The target is an acyltransferase from Bacteroides: MRKFLLLYSYLLSWLKGINVIILARCAYPEVYIDCRAYFSINSWKNLSIGRRSYVGAYTTLMVVDDPLGKLGKAALFIGRDTYIGEWNNLRAGGGKISIGNNVLISQHVSIIASGHLIEKDKLIALQPWTIDKNGVSIGDDVWIGANSVILPGVIIGRGAVIGAGSIVTKNVPEYAVVAGNPAHIIKYRI

The starting binder is a nanobody (VHH), numbered sequentially along its chain: QVQLVESGGGSVQAGGSLRLSCAASGNTYRIYALGWFRQAPGKEREGVAALTTSDQDTYYADSVKGRFTVSLDNAKNTVYLQMNSLKPEDTALYYCAARLPPGFRSVLSVGAYNYWGQGTQVTVSA

Predicted structure:
């Protein structure tokens, strides 16, 4: 009896995953979505992906409102002709992520819209999401190198380049080339 | 599926001109870039010219800059290659190709293209 219930539960979970991908491809017929992409979305109306964009295998797109309702609606906006490679983690939890047109996001990039409060005398897991550093904005013609992390509250200007392995904690000016942990300006595009 | 049909090939004397056409059909709304490639006998296929469909940014191989012009008629889903000042070295089978998603590969890289036409022969005599 228990083995059949576990198998049935497993099959149902697998069928639900297939449904999500079919729904995503139907909603975005002009977008290339790898069948191994993962969607964690509470409200599909708050997801927008522009024409000819690409979502690679094992990339997570998350749009989840703050369960306490204190933050605004979560949203993920991706422009047209934007390449999102493999194994990326785009987490619009309790906040907005906006990505422009003609953006190149390599592999293993994390973009994080919110974080937990870290007060010393409370378990972090029981602390709510932060209000003060929330959301991420990425302009057009940006290149984000592999293994980079974009922290909450960051604005990346048009034409910026984020070097591979960078931890971006502060705003990046238009056409700046940044790298490092924490990321700093190396030069500007000419 | 995307289908591509080239036309306009032929024979011409050195210094002459030809205009190649490529009509795209099928799921054309997904095409990120359209390109022209060529393959001479005994050589590998190489990129000649390309453009992006939305912004119509153009890219040219160094060997053809200033002589060839790529353009797109969105209403007809047709990409053109105007070839001026033709040289015997331009003799090749010319292919139209469509690149569906953007990516990191050069817009003139053969490996970046998903759909290919049958090709049209261009022969330039001395």
């Amino acid at each position: 009896m228990r083995k059949f219930l576990l198998l049935y539960s497993y099959l149902l979970s697998w069928l639900k995953g297939i449904n999500v991908i079919i729904l995503a491809r139907c909603a975005y017929p002009e977008v290339y979505i790898d069948c191994r992409a993962y969607f964690s979305i509470n409200s599909w109306k708050n997801l927008s992906i522009g024409r000819r964009s690409y979502v690679g295998a094992y990339t997570t797109l998350m749009v989840v409102d703050d369960p306490l309702g204190k933050l605004g609606k979560a949203a993920l906006f991706i422009g047209r002709d934007t390449y999102i490679g493999e194994w990326n983690n785009l987490r619009a939890g309790g906040g907005k992520i906006s990505i422009g047109n003609n953006v190149l996001i390599s592999q293993h990039v994390s973009i994080i819209a919110s974080g937990h409060l870290i007060e010393k005398d409370k378990l972090i897991a029981l602390q709510p999401w932060t209000i003060d550093k929330n959301g991420v904005s990425i302009g057009d013609d940006v290149w984000i190198g592999a293994n980079s992390v974009i922290l909450p509250g960051v604005i990346i200007g048009r034409g910026a380049v984020i070097g591979a392995g960078s931890i971006v904690t502060k705003n990046v000016p238009e056409y700046a080339v940044v790298a490092g942990n924490p990321a700093h300006i190396i030069k500007y595009r000419i | 599926q995307v289908q591509l049909v080239e036309s306009g090939g032929g024979s011409v004397q050195a210094g002459g001109s030809l205009r190649l056409s490529c009509a795209a059909s099928g799921n054309t709304y997904r095409i990120y870039a359209l390109g022209w490639f060529r393959q001479a006998p005994g050589k590998e296929r190489e990129g000649v010219a390309a453009l992006t469909t939305s912004d119509q940014d153009t890219y040219y191989a160094d060997s053809v800059k200033g002589r060839f012009t790529v353009s797109l008629d969105n209403a007809k889903n047709t990409v053109y290659l105007q070839m001026n000042s033709l040289k015997p070295e331009d003799t090749a089978l010319y292919y139209c190709a469509a690149r569906l998603p953007p990516g990191f590969r050069s817009v003139l890289s053969v490996g970046a293209y998903n759909y290919w036409g049958q090709g049209t022969q261009v022969t330039v005599s001395a």

All structures and effects described here come from computational prediction, and none has been confirmed by experiment.

## Mutant 1: I31W

I31W, in the binder's CDR1, is predicted to be deleterious. The isoleucine only grazes target R52, and with tryptophan the nanobody has no reliable placement. The larger ring may be hard to accommodate, though so slight a contact explains little. The starting design remains the running best.

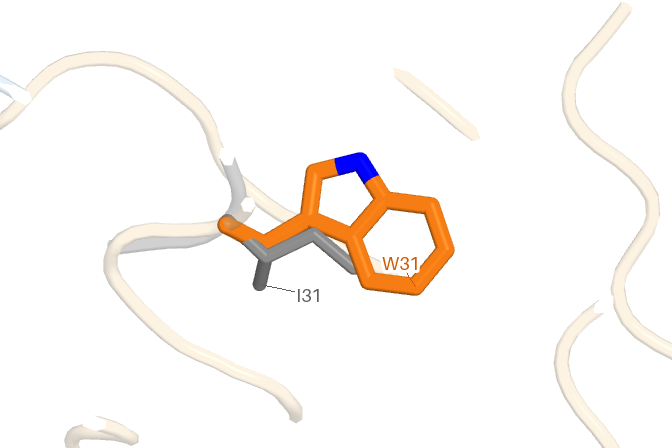
Binder mutation I31W, with the old side chain gray and the new one orange; target residues are blue in the close-ups, but none is near enough to draw here. The close-ups each come from a single predicted structure, whose polar contacts are dashed; only those that persist from model to model count as bonds in the text.

## Mutant 2: Y32D

With Y32D in CDR1, the modelled interaction gets weaker. The binder's tyrosine lies against target D81, and the mutant's pose is uncertain. Aspartate gives up the ring and would bring one negative charge toward another, either of which could matter.

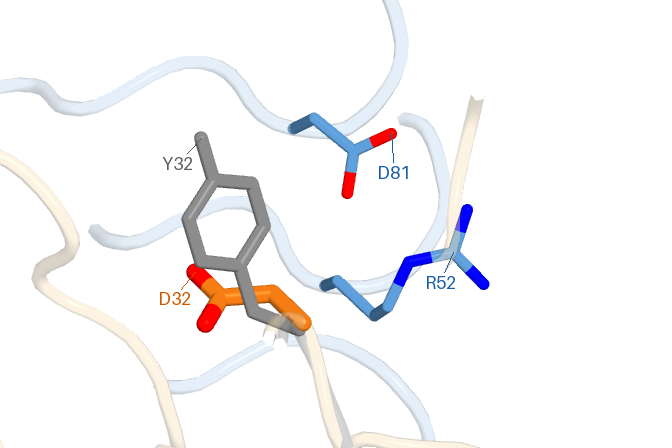
Y32D, laid onto the earlier design's pose, with target R52 and D81.

## Mutant 3: G103N

The CDR3 mutation G103N is predicted to be deleterious. The glycine just brushes target Y83 and L104, and asparagine leaves the complex without a convincing pose. Glycine can matter despite little contact, because it allows backbone angles that other residues resist.

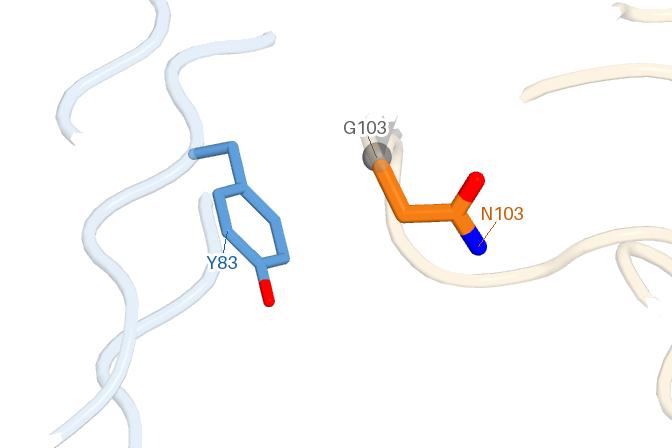
G103N beside target Y83.

## Mutant 4: G103A

G103A also weakens the modelled interaction. Alanine adds only a methyl group near target Y83 and L104, yet the binder's placement again becomes uncertain. This suggests a need for glycine's small size or flexibility, beyond any problem with asparagine's polarity.

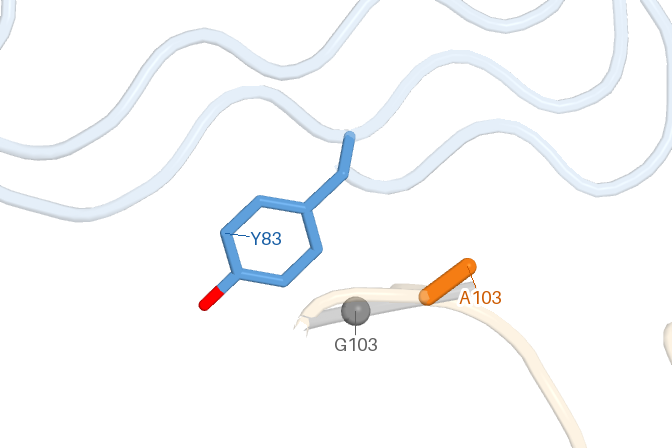
G103A, laid onto the earlier design's pose, with target Y83.

## Mutant 5: D55T

In CDR2, D55T is predicted to be deleterious. The aspartate forms a salt bridge with target R80 and a hydrogen bond to target N102. Threonine can donate and accept hydrogen bonds but has no charge to pair with arginine, which may be why no dependable pose emerges.

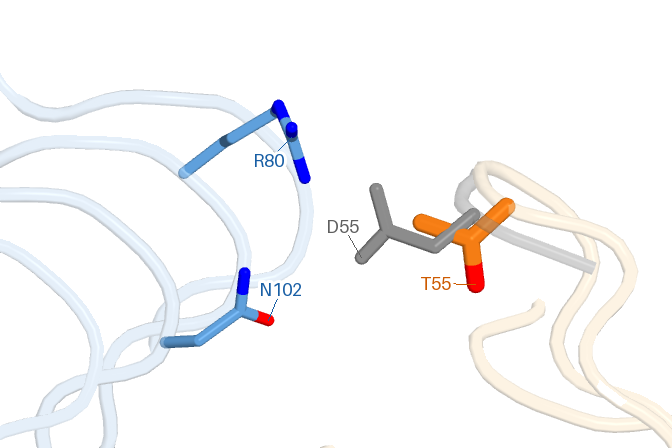
D55T with target R80 and N102.

## Mutant 6: P102M

The modelled interaction gets weaker with P102M in CDR3. Proline rests on target D81 and Y83, whereas the methionine mutant cannot be placed with confidence. Proline's compact ring probably both fits this surface and braces the loop, which a long, flexible side chain would do poorly.

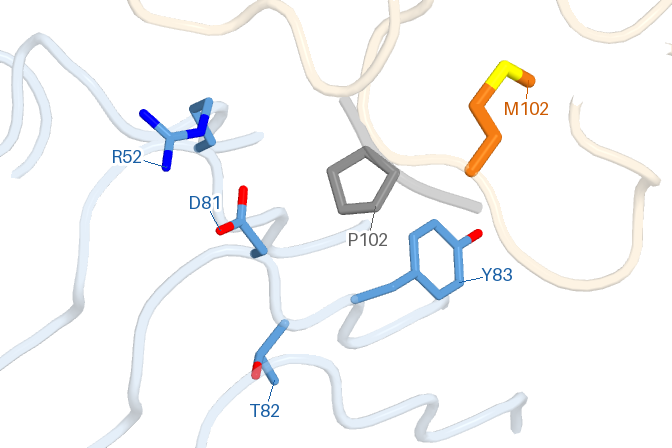
P102M with target R52, D81, T82 and Y83.

## Mutant 7: P101Y

P101Y, also in CDR3, is predicted to be beneficial. The proline packs against target Y32 and Y54; tyrosine keeps both contacts and reaches target R52 as well. A broad aromatic ring plausibly suits this patch of tyrosines and arginine.

The surrounding interface adjusts too. Binder S54 now leans on target R80, while binder R30 and L100 lose their packing against target Y32, and R30 also loses its backbone hydrogen bond to that residue. P101Y becomes the running best.

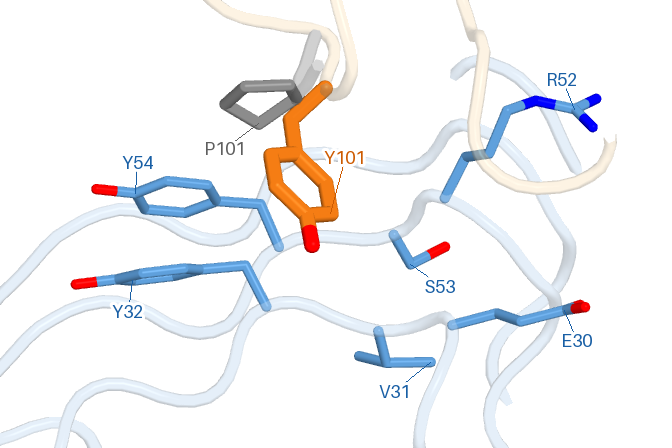
P101Y with target Y32, R52, Y54 and their neighbors.

## Mutant 8: S54G

S54G in CDR2 strengthens the modelled interaction. Serine hydrogen-bonds to target R52 and packs against R80, while glycine makes only glancing contact with target R52, R80 and D81. The lost contacts do not explain a gain; perhaps glycine relieves crowding or lets the loop settle more comfortably. The running best now carries P101Y and S54G.

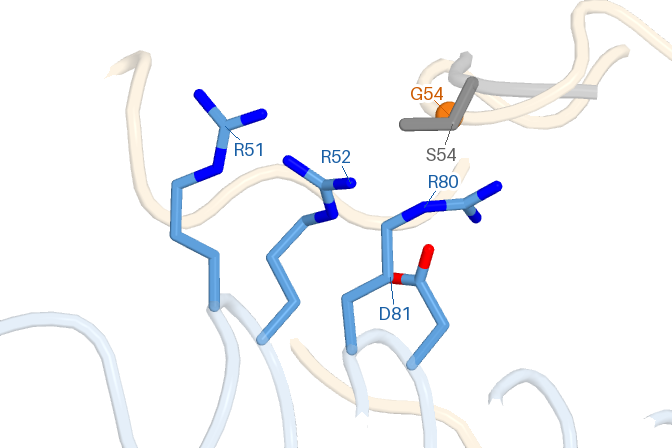
S54G with target R51, R52, R80 and D81.

## Mutant 9: Y32K

Y32K in the binder is predicted to be strongly deleterious. Lysine might in principle pair with target D81, where the tyrosine packs, but the mutant has no trustworthy pose. Since both charges fare badly here, loss of the tyrosine is a likelier common cause than charge repulsion.

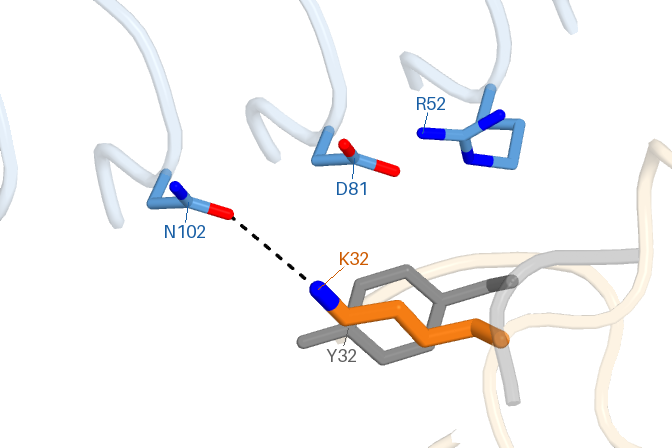
Y32K with target R52, D81 and N102.

## Mutant 10: G54P

The modelled interaction gets much weaker with G54P. Glycine sits lightly against target R52, R80 and D81, and proline leaves the binding mode unresolved. Proline adds bulk and restricts the backbone, so the result fits the idea that this part of CDR2 needs room or flexibility.

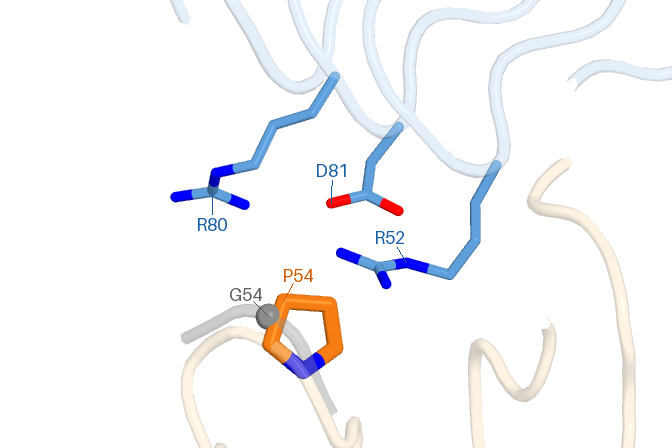
G54P with target R52, R80 and D81.

## Mutant 11: Y29R

In CDR1, Y29R is predicted to be beneficial. Tyrosine simply packs against target E30. Arginine keeps that packing, adds a salt bridge to the same glutamate and also contacts target R51; binder R30 comes to rest on E30 too. The new charge pair and packing appear to outweigh having a like charge near R51. Y29R joins P101Y and S54G in the running best.

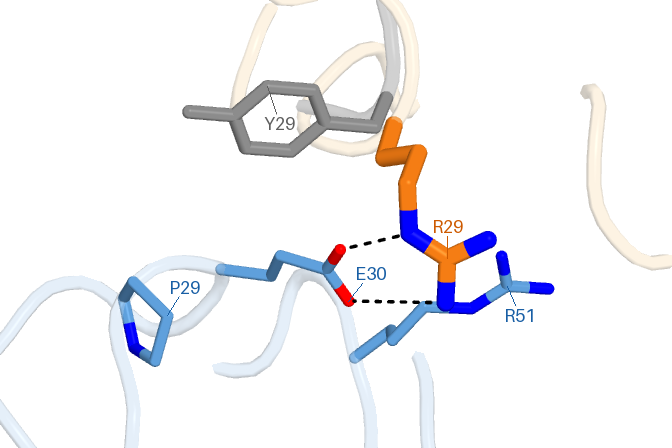
Y29R with target P29, E30 and R51.

## Mutant 12: Y32L

The binder mutation Y32L sharply weakens the modelled interaction. The tyrosine that lies on target D81 gives way to an uncharged, hydrophobic residue, and once more the pose is uncertain. Taken with aspartate and lysine, this suggests that the position needs tyrosine's flat ring, its hydroxyl, or both.

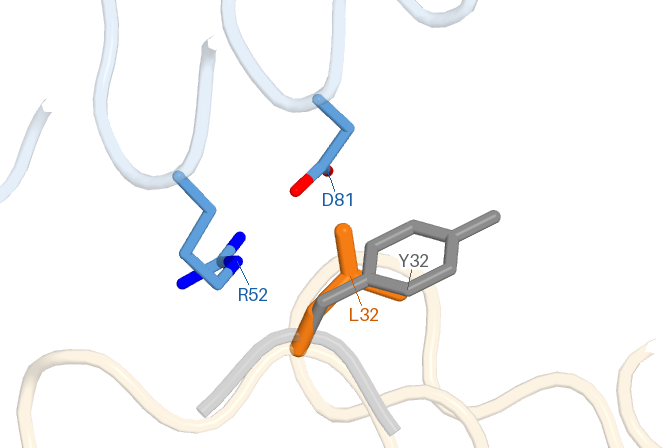
Y32L with target R52 and D81.

## Mutant 13: F104E

F104E in CDR3 is predicted to be neutral. Phenylalanine packs against target Y83, L104, S106 and W143. Glutamate retains only the Y83 packing but forms hydrogen bonds to target S106 and Q107. Polar contacts seem to compensate for the lost hydrophobic ones at this mixed site. The running best keeps phenylalanine.

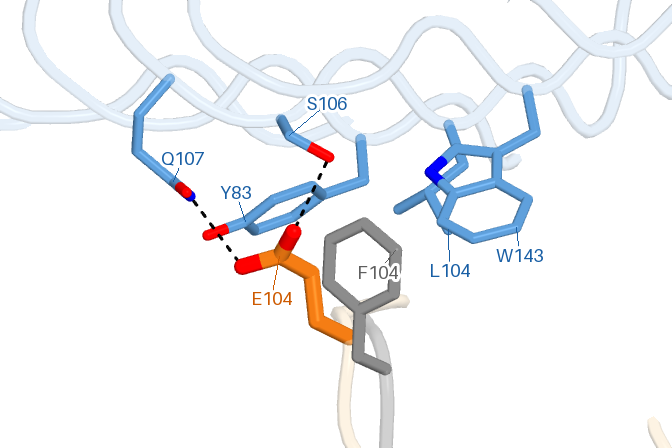
F104E with target Y83, L104, S106, Q107 and W143.

## Mutant 14: V107A

V107A leaves the modelled interaction essentially unchanged. Neither valine nor alanine at this CDR3 position makes a consistent contact with the target, so trimming the side chain has little to disturb. Valine stays.

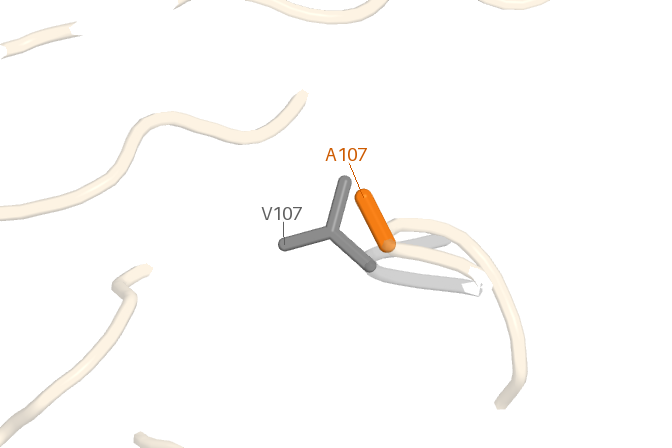
V107A, with no target residue near enough to draw.

## Mutant 15: Y101G

Y101G is predicted to be deleterious. Tyrosine's packing against target Y32, R52 and Y54 shrinks to faint contact with the last two. Binder L100 returns to target Y32, and the hydrogen bond to the backbone of target P29 comes from binder N27 instead of R30. Binder R29 moves away from the like charge of target R51, but binder D55 loses its hydrogen bond to target N102. These adjustments apparently cannot replace the ring, which is retained.

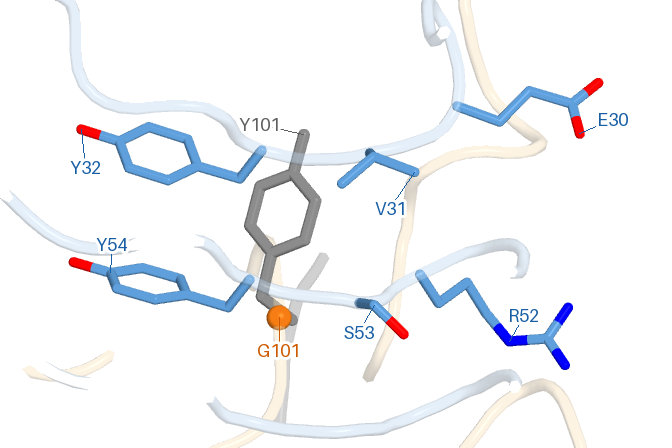
Y101G with target Y32, R52, Y54 and their neighbors.

## Mutant 16: R30Y

With R30Y in CDR1, the modelled interaction gets weaker. Both residues hydrogen-bond to the backbone of target P29 and pack against target E30, so the contacts do not account for the difference. Losing a positive charge near the glutamate is one possibility. Arginine stays.

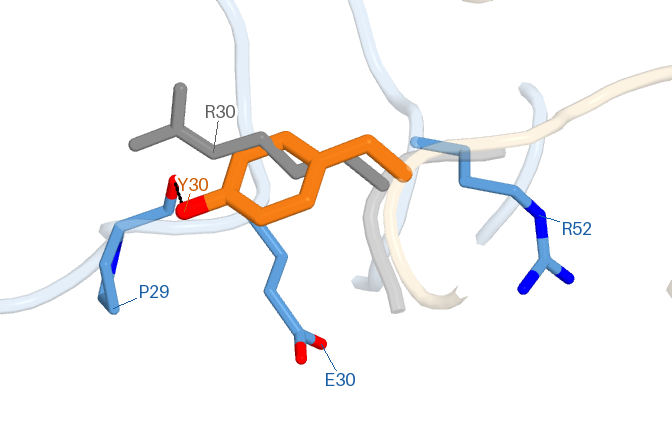
R30Y with target P29, E30 and R52.

## Mutant 17: G103A

G103A, now made in the running best with its three mutations, is again predicted to be deleterious. Alanine still grazes target Y83 but no longer reaches target L104, and neighboring binder P102 loses its packing against target T82. The methyl group may nudge the loop out of position, consistent with the earlier substitutions here.

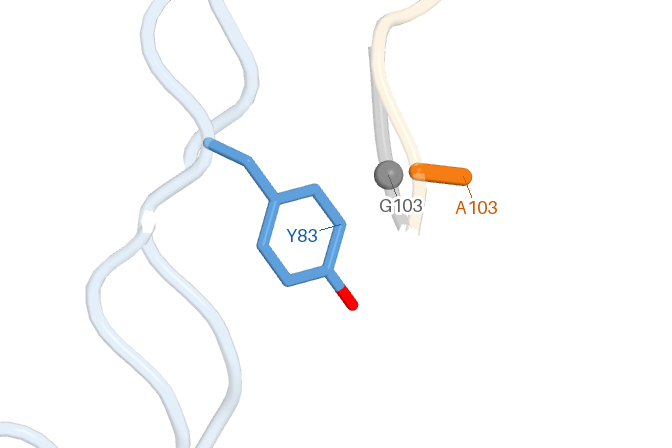
G103A beside target Y83.

## What this target wants from a binder

The overall best design carries Y29R, S54G and P101Y: QVQLVESGGGSVQAGGSLRLSCAASGNTRRIYALGWFRQAPGKEREGVAALTTGDQDTYYADSVKGRFTVSLDNAKNTVYLQMNSLKPEDTALYYCAARLYPGFRSVLSVGAYNYWGQGTQVTVSA

Its predicted interaction is much stronger than that of the starting design, although the modelled interface is only moderately confident.

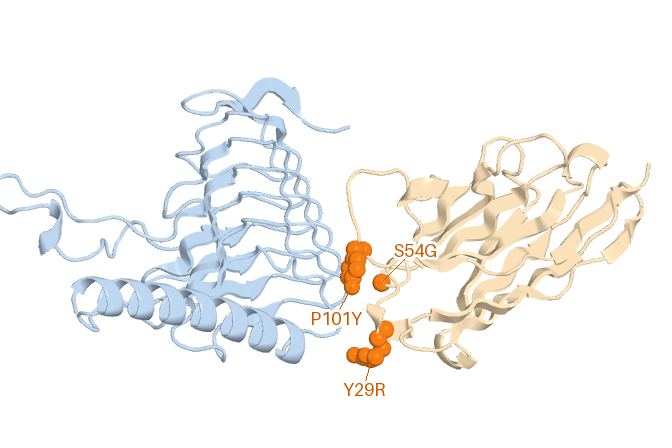
The whole final complex, with the target pale blue, the binder pale orange and the side chains that differ from the start shown as orange spheres.

The predictions favor a binder that meets this loop-built surface with paired charges and well-placed rings. In CDR1, they favor arginines at 29 and 30 beside target E30, and tyrosine at 32 against target D81. In CDR2, they favor glycine at 54, followed by an aspartate at 55 that engages target R80 and N102.

In CDR3, the preferred arrangement is tyrosine at 101 across target Y32, R52 and Y54, proline at 102 on target D81, T82 and Y83, and glycine at 103. Binder position 104 is more permissive, accepting either phenylalanine's packing or glutamate's hydrogen bonds, while valine and alanine serve equally at 107.

The predictions argue against replacing binder Y32 with charged or aliphatic residues, removing the charge at 30 or 55, or giving up the rings at 101 and 102. They also disfavor tryptophan at 31, proline at 54 and even a small side chain at 103, all positions where light contact with the target does not mean there is room to build.